# Mutating a nanobody against a diguanylate cyclase

The target is a diguanylate cyclase from Gammaproteobacteria: MNGKQIDNKAAVATCPAGDDKCTNISEVKRLQEEIKQLAALVRTDELTRLFNFRYFNQALSLEMERTRRSGPPTCLIMLDLDHFKAINDAYGHEAGNVVLGHISSLIRKTVRRLDIACRYGGEEFTIILPDTTLRQGVRFANRLRLIIENSPTKTSDALLGIEASFGVVVYTKGDQSTEKEFVEKVDSFLYLAKQEGRNKVCHTSFSDEDNSGSASKKLKIESTGSATS

The starting nanobody, numbered sequentially along its chain: QVQLQESGGGLVQAGGSLRLSCAVSGSSFIVASMGWYRQAPGKQREFVASITRGGRPNYRDSVKGRFTISRDNAKNTVYLQMNSLKPEDTAVYYCNAFVADNELYEDVDQYWGQGTQVTVSS

The predicted pose of the binder on its target:
């Protein structure tokens, strides 16, 4: 299996010989359930060897709870490879997979032991940084952005320059956000980074450390790196 | 001891041109991305243009087609050619660079220059 979850709504298997009491049908059903259960235990993406989307959700919930109970902030990074569809279109999916593998290796070399790096989607990645302030998370994101920018991917056909766009947010004690809302927030800053020129980090204002109650101050969007502030 | 020094600012009439330069000085470093930001009085600092070490530029939409960013890696210098200047381009222009002590960026920081005034009269 390529790391995808087995579809547990597949049609009920039937005996090819039409025997309703066929022991082969019972064994097929047992094996199908076993495959479903084993797939649920898989925590990593096969292509990238990063954690998968399911584990990301579990880990994020745990780290946010740790912040609620003990206080140290949790920083969340979401990144997306710039123009990845164009790479696939020009060089094929095999080259795209080499790019994903290479970027995943750079992420693994950059994260600390307790950081949680995940493949969130096709060319989207998340990184959970426990015990990390917004300033520290933005500095980490810019370091990773520069590593990616300056580490071209060697494929069979070309040496490919890759860039990425980043959103960065922080969860602090007293924050009322749910996990879903926290992810939606980081996704909105990633989207803004893409809209404002790509190859950049967008994040909340550092002054927003004061409170979630600042209704008169719009969430100020700041960026660092190669594009917009 | 990394230092960034801007030059090339001044007063120019609308429709005119200026060329800004910024050199990164210091010892034993690698300059990655470089760029320009600007800040008008009473406004927040805003992105203008940036350029990767490999030479790929990015621009704020309002300056696309009028401004050109370039760099000379041998001199660790970034340039901003500003053409067709408008009064709304009036600001202090700040050079920005990401600088590291090695190619793995294990110790990378963002540095800012002191700023150079650009004034475009109508």
């Amino acid at each position: 299996m390529n790391g995808k979850q087995i579809d547990n709504k597949a049609a009920v298997a039937t005996c090819p010989a039409g025997d309703d009491k066929c022991t082969n049908i019972s064994e097929v059903k047992r094996l199908q359930e076993e495959i479903k259960q084993l797939a649920a235990l898989v925590r990593t993406d096969e292509l990238t060897r990063l954690f998968n989307f399911r584990y990301f959700n579990q880990a994020l919930s745990l780290e946010m709870e740790r912040t609620r109970r003990s206080g140290p902030p949790t920083c969340l990074i979401m990144l997306d490879l710039d123009h990845f569809k164009a790479i696939n279109d020009a060089y094929g999916h095999e080259a795209g997979n080499v790019v994903l593998g290479h970027i995943s290796s750079l992420i693994r070399k950059t994260v600390r032991r307790l950081d949680i790096a995940c493949r969130y989607g096709g060319e989207e990645f998340t990184i959970i940084l426990p015990d990390t302030t917004l300033r520290q998370g933005v500095r980490f994101a810019n370091r990773l952005r520069l590593i990616i920018e300056n580490s071209p991917t060697k494929t069979s056909d070309a040496l490919l320059g890759i860039e990425a766009s980043f959103g960065v947010v922080v969860y602090t004690k007293g924050d009322q956000s749910t996990e879903k809302e926290f992810v939606e927030k980081v996704d909105s800053f990633l989207y803004l980074a893409k809209q404002e020129g790509r190859n950049k980090v967008c994040h909340t204002s550092f002054s927003d450390e004061d409170n979630s109650g600042s209704a008169s101050k719009k969430l100020k969007i700041e960026s660092t790196g190669s594009a917009t502030s | 001891q990394v230092q960034l020094q801007e030059s090339g600012g001044g007063l120019v009439q609308a429709g005119g041109s200026l060329r800004l330069s910024c050199a990164v000085s210091g010892s034993s470093f690698i300059v990655a991305s470089m760029g320009w930001y600007r800040q008008a009085p009473g406004k927040q600092r805003e992105f203008v243009a940036s350029i990767t070490r490999g030479g790929r530029p990015n621009y704020r939409d309002s300056v696309k087609g009028r401004f050109t960013i370039s760099r000379d890696n041998a001199k660790n210098t970034v340039y901003l050619q500003m053409n067709s200047l408008k009064p709304e381009d009036t600001a202090v222009y700040y050079c920005n660079a990401f600088v590291a002590d090695n190619e793995l960026y294990e110790d990378v920081d963002q540095y800012w220059g002191q700023g150079t005034q650009v004034t475009v009269s109508s």

All structures and effects described here are a model's predictions, plausible but untested by experiment.

## Step 1: S33->P

The nanobody's S33, in CDR1, grazes the target's R145, L146 and E149. Proline here is predicted to impair binding, so the parent sequence keeps serine. The variant has no reliable pose, perhaps because proline removes a polar group and constrains the backbone.

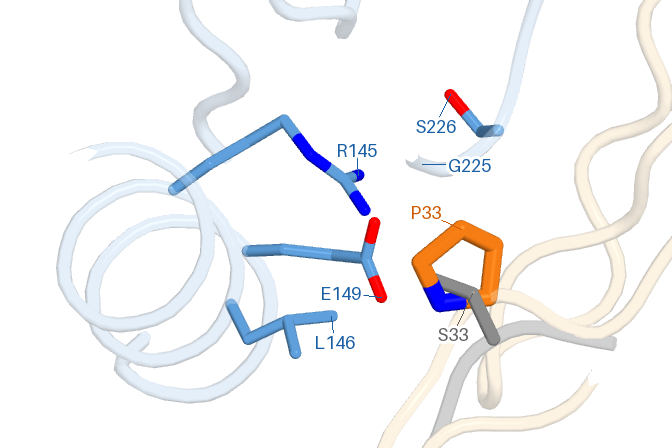
S33->P overlaid on the parent's pose, with the old side chain gray, the new one orange and target residues, including R145, L146 and E149, blue. Here and below, any dashes link polar atoms that lie close in one sampled model; only those that persist from model to model count as bonds in the text.

## Step 2: Y105->F and Q110->Y

In CDR3, Y105 rests against the target's L146, I147 and N150, hydrogen bonds to N150, and makes a backbone hydrogen bond to target R143. The nanobody's Q110 has no lasting contact. The predicted effect of the pair is negative, and both are dropped. The model cannot place this variant with confidence, and either mutation could be responsible.

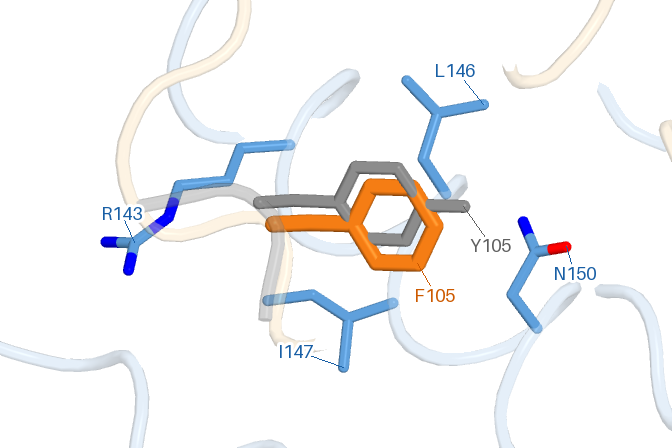
Y105->F overlaid on the parent's pose, beside target R143, L146, I147 and N150.

## Step 3: Y105->N and D109->S

This step replaces the same tyrosine along with D109, which forms a salt bridge from CDR3 to the target's R139. The mutations are predicted to diminish binding and are discarded. No dependable pose emerges, plausibly because the loop gives up both an aromatic ring and a complementary charge.

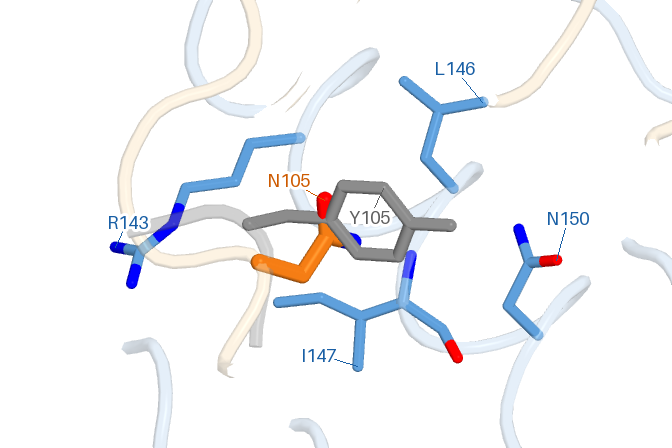
Y105->N laid onto the parent's pose, near target R143, L146, I147 and N150.

## Step 4: S33->A

Alanine removes the hydroxyl from S33, next to the target's R145 and E149. The predicted effect is negative, and serine stays. The pose is again uncertain, but since alanine and proline both fare worse, this charged neighborhood may favor a polar side chain.

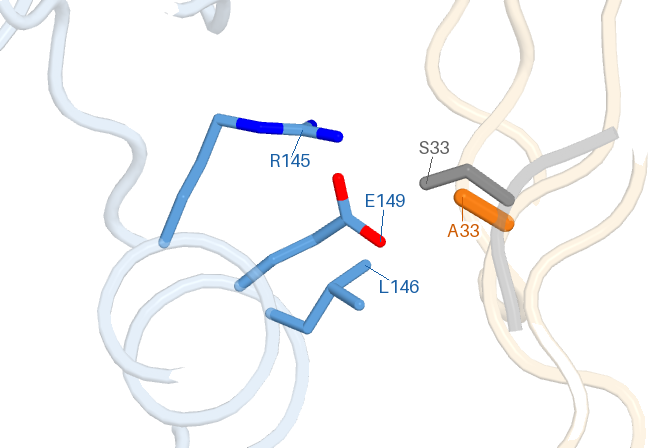
S33->A with target R145, L146 and E149.

## Step 5: D101->P

D101 sits in CDR3 without a steady partner on the target. Proline is predicted to boost binding greatly, and it enters the parent sequence.

P101 makes no steady contact either, but the nanobody shifts and its S33 gains a hydrogen bond to the target's R145. The benefit is probably indirect: proline limits backbone rotation and may hold CDR3 in a shape that suits the target. Removing the negative charge could also contribute.

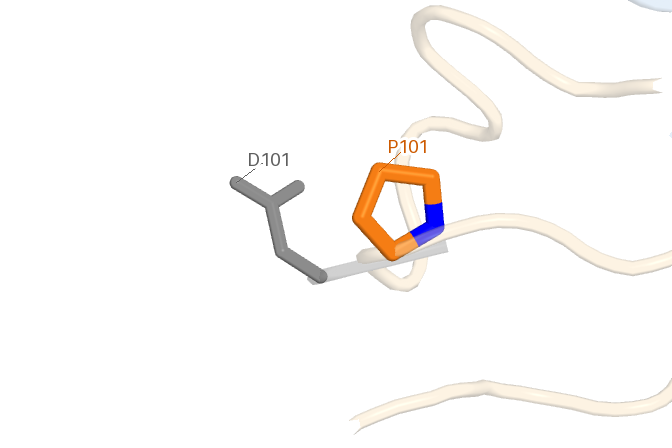
D101->P, with no target residue near enough to draw.

## Step 6: Y105->N

In the new parent sequence, Y105 still lies against the target's L146 and I147 and hydrogen bonds to N150. Asparagine, now tried alone, is predicted to impair binding severely and is not kept. The model finds no convincing pose. A short polar side chain probably cannot cover this hydrophobic patch of helix as a ring does.

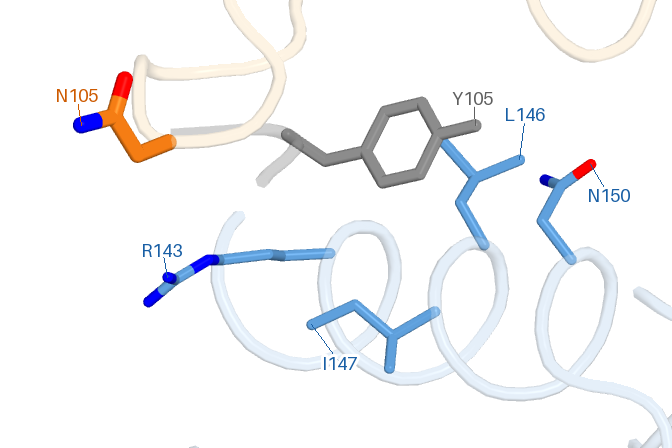
Y105->N superimposed on the parent's pose, with target R143, L146, I147 and N150.

## Step 7: R53->V and Y105->F

R53, in CDR2, brushes the target's E149 and N150, while Y105 covers the adjacent hydrophobic patch. The predicted effect is strongly negative, leaving the parent sequence unchanged. There is no trustworthy pose to interpret. Losing a positive charge near target E149 might matter, but this step cannot separate that from losing the tyrosine hydroxyl.

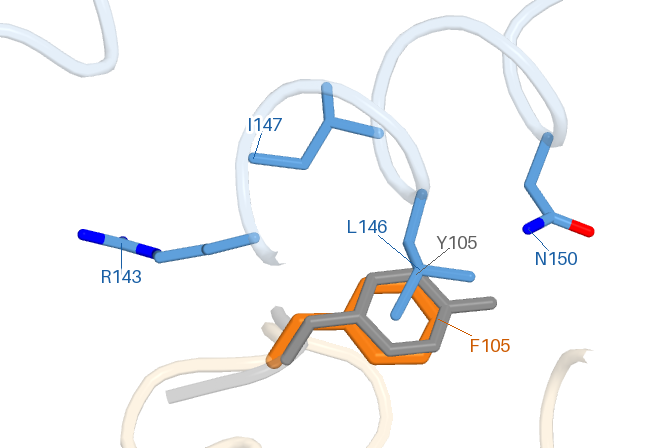
Y105->F beside target R143, L146, I147 and N150.

## Step 8: L104->N and Q110->E

In CDR3, L104 makes a backbone hydrogen bond to the target's R143, and Q110 lightly touches target K218 and T228. Together the mutations are predicted to improve binding, and both are carried forward.

N104 keeps the backbone bond, and the nanobody's V108 gains one to target R139. E110 sits loosely by the target's K218 and K220, where charge attraction may help, although neither mutation can be credited alone.

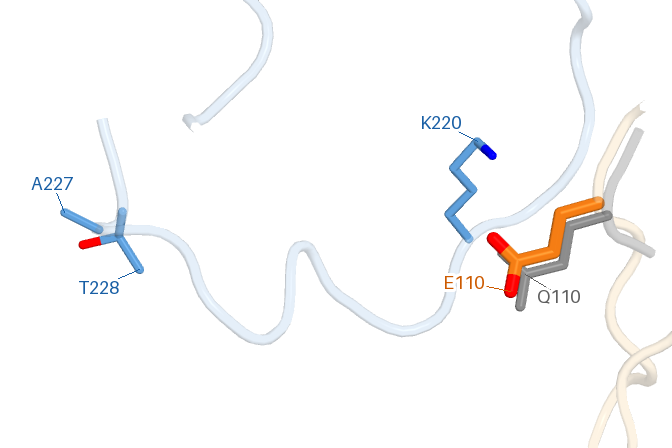
Q110->E with target K220, A227 and T228.

## Step 9: N58->D

N58, in CDR2, hydrogen bonds to the backbone of the target's G197. Aspartate is predicted to diminish binding, so asparagine remains.

D58 has no stable contact, the pose moves, and the nanobody's F47 comes away from target G197. Asparagine's amide can donate a hydrogen bond while aspartate's carboxylate cannot, which may explain the difference.

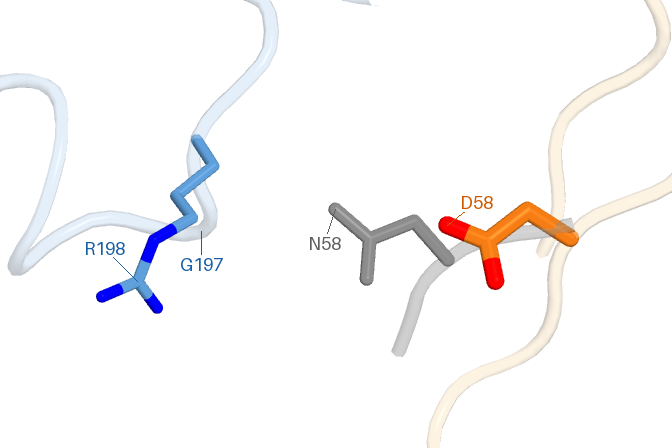
N58->D near target G197 and R198.

## Step 10: S33->D and P57->A

S33 hydrogen bonds to the target's R145, whereas P57 in CDR2 has no consistent contact. The predicted effect is positive, and both mutations join the parent sequence.

D33 forms a salt bridge with target R145, though it also sits near the like-charged E149. A57 finds no partner, and a shift in pose takes the nanobody's F47 off target E196 and G197. The salt bridge is a tempting explanation, but a more flexible CDR2 could matter too.

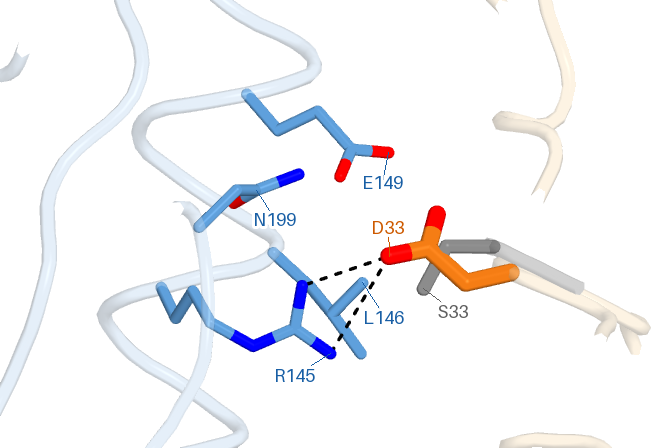
S33->D among target R145, L146, E149 and N199.

## Step 11: A32->I and F98->G

A32 in CDR1 nestles against the target's L146, and F98 in CDR3 leans on target N142. This pair is predicted to diminish binding sharply and is dropped. With no reliable pose, the cause is a guess: isoleucine may crowd the helix, or glycine may leave a gap and loosen CDR3.

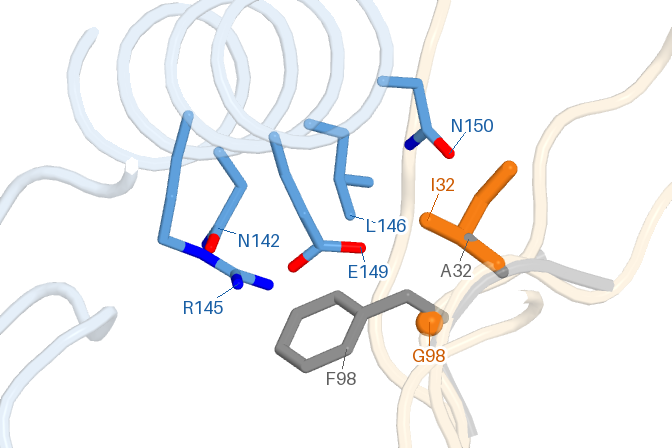
A32->I and F98->G overlaid on the parent's pose, near target N142, R145, L146, E149 and N150.

## Step 12: A32->V and E106->G

A32 contacts the target's L146, and E106 in CDR3 forms a salt bridge with target R143. The predicted effect is negative, so neither mutation stays.

V32 still meets target L146, but G106 only skims R143. As the nanobody moves, its Y37 and R45 reach target K200 and I221, respectively, while its N58 and Y105 lose their contacts with target G197 and R143. The missing salt bridge is a likely cost, though valine may share the blame.

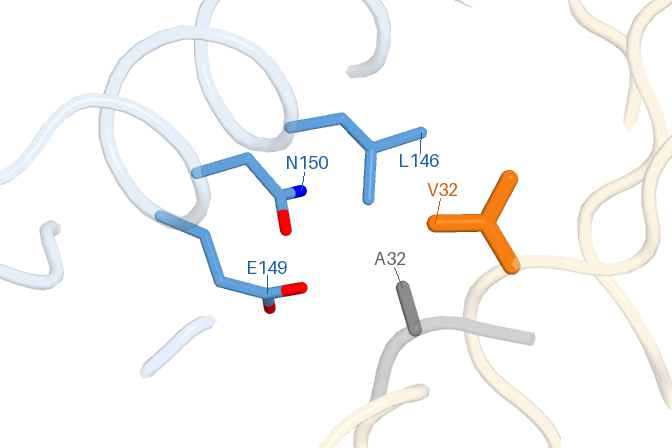
A32->V beside target L146, E149 and N150.

## Step 13: R56->Y and D107->M

R56 in CDR2 makes a salt bridge with the target's E163, and D107 in CDR3 just reaches target R139. Replacing both is predicted to impair binding, and the parent sequence stands.

Y56 hardly meets target E163, while M107 settles against target R139. The shifted nanobody gains a hydrogen bond from Y37 to target K200 but loses the one from N58 to target G197. The new contacts apparently do not repay the lost ones.

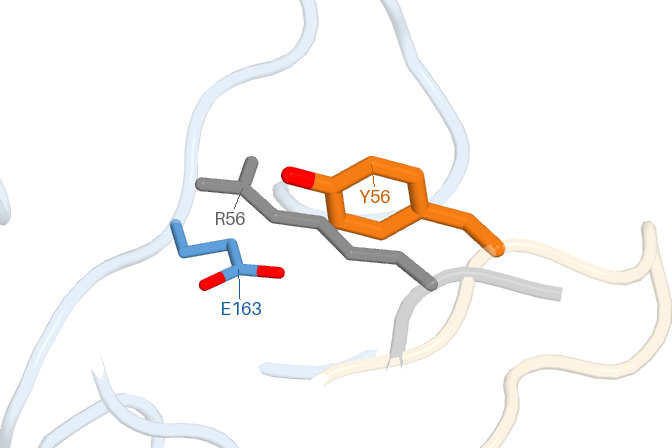
R56->Y next to target E163.

## Step 14: D33->S and Y105->F

D33 pairs with the target's R145, while Y105 lies across target R143, L146 and I147 and hydrogen bonds to N150. The predicted effect is about neutral, and the parent sequence is retained.

S33 hydrogen bonds to target R145, and F105 covers the hydrophobic patch without bonding to N150. In the adjusted pose, the nanobody's Y37 and F47 gain contacts while its N58 loses its bond. Neither the salt bridge nor the tyrosine hydroxyl seems essential here, although gains may be offsetting losses.

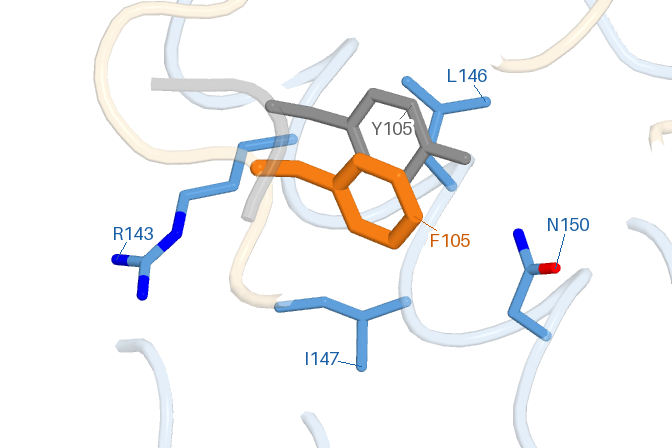
Y105->F among target R143, L146, I147 and N150.

## Step 15: N58->T and V108->P

N58 bonds to the backbone of target G197, and V108 in CDR3 sits against the target's N142 and R143. The mutations are predicted to impair binding heavily and are set aside. The model settles on no clear pose. Threonine may be too short for the bond, or proline may distort a part of CDR3 that meets the helix directly.

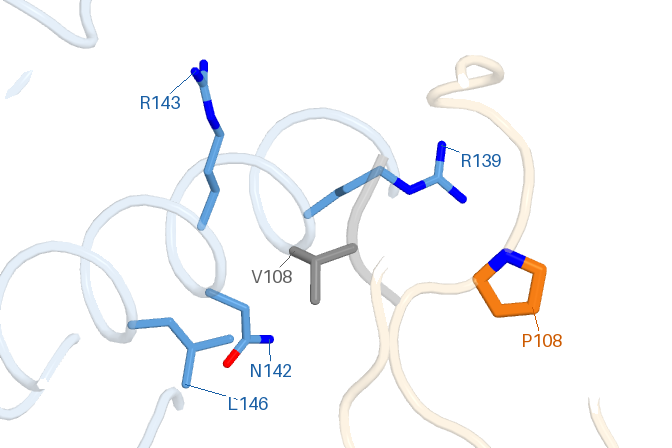
V108->P laid onto the parent's pose, with target R139, N142, R143 and L146.

## Step 16: N104->L and Y105->F

N104 makes a backbone hydrogen bond to the target's R143, beside the patch that Y105 covers. Predicted binding is essentially unchanged, and the parent sequence stays as it is.

L104 preserves the bond, as expected for a contact made through the backbone, and F105 rests on target L146, I147 and N150. The pose shifts, bringing Y37 to target K200 and F47 to target E196 and G197. Once more, the ring appears to matter more than its hydroxyl.

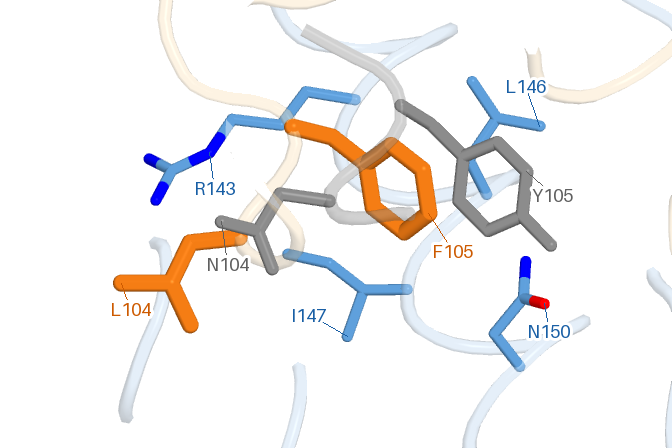
N104->L and Y105->F with target R143, L146, I147 and N150.

## Step 17: Y105->H

Histidine puts a smaller, more polar ring where Y105 spans the target's R143, L146 and I147 and bonds to N150. The predicted effect is strongly negative, and tyrosine is kept.

H105 holds on only to target L146. The nanobody shifts, its N104 loses the bond to target R143, and its V108 leaves target N142. The patch seems to need a large hydrophobic ring, which may also steady the neighboring loop residues.

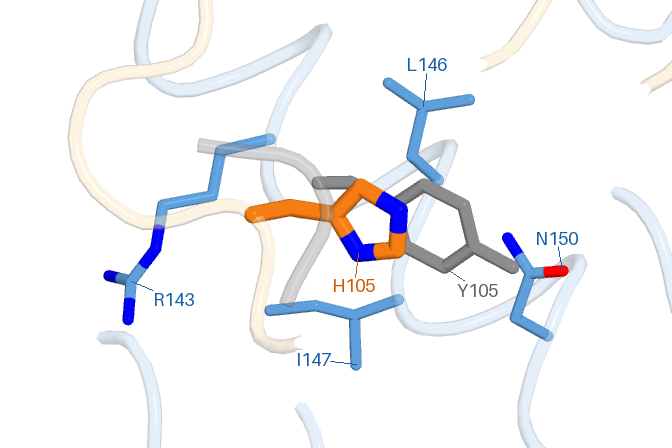
Y105->H near target R143, L146, I147 and N150.

## The final design: S33->D, P57->A, D101->P, L104->N and Q110->E

The best design dates from step 10. Its interface is modelled with confidence, and its mutations together are predicted to improve binding greatly over the start.

Its sequence is: QVQLQESGGGLVQAGGSLRLSCAVSGSSFIVADMGWYRQAPGKQREFVASITRGGRANYRDSVKGRFTISRDNAKNTVYLQMNSLKPEDTAVYYCNAFVAPNENYEDVDEYWGQGTQVTVSS

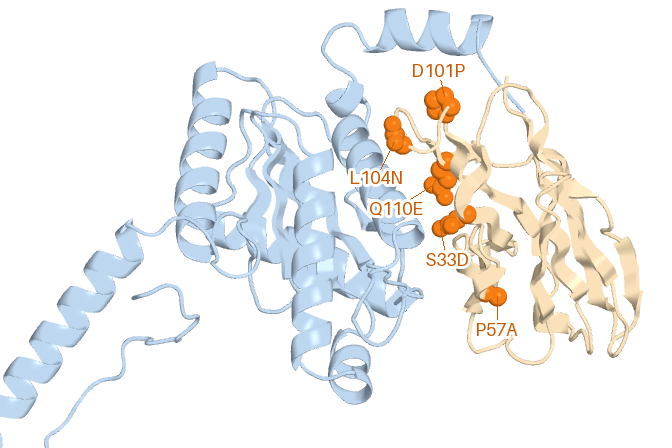
The final complex, with the target pale blue, the nanobody pale orange and the mutated side chains as orange spheres.

## What this target wants from a binder

The predictions favor a binder that covers the target's helix from R139 to N150. Nanobody position 105 needs a large aromatic ring over target L146 and I147. Tyrosine serves, and phenylalanine is tolerated in some combinations. The nanobody's A32, F98 and V108 supply the surrounding nonpolar packing, while proline at 101 gives the clearest single gain, probably by shaping CDR3.

Around this core, the favored design matches charges: its D33, E106 and D109 meet the target's R145, R143 and R139, and its R56 meets target E163. Position 33 does best with a polar partner for target R145, either serine or aspartate, and position 58 with asparagine facing the backbone of target G197.

The predictions argue against asparagine or histidine at 105, alanine or proline at 33, and aspartate at 58. Enlarging A32 or replacing the nanobody's R53, R56, F98, E106, V108 or D109 also looks risky, though that evidence comes only from paired mutations.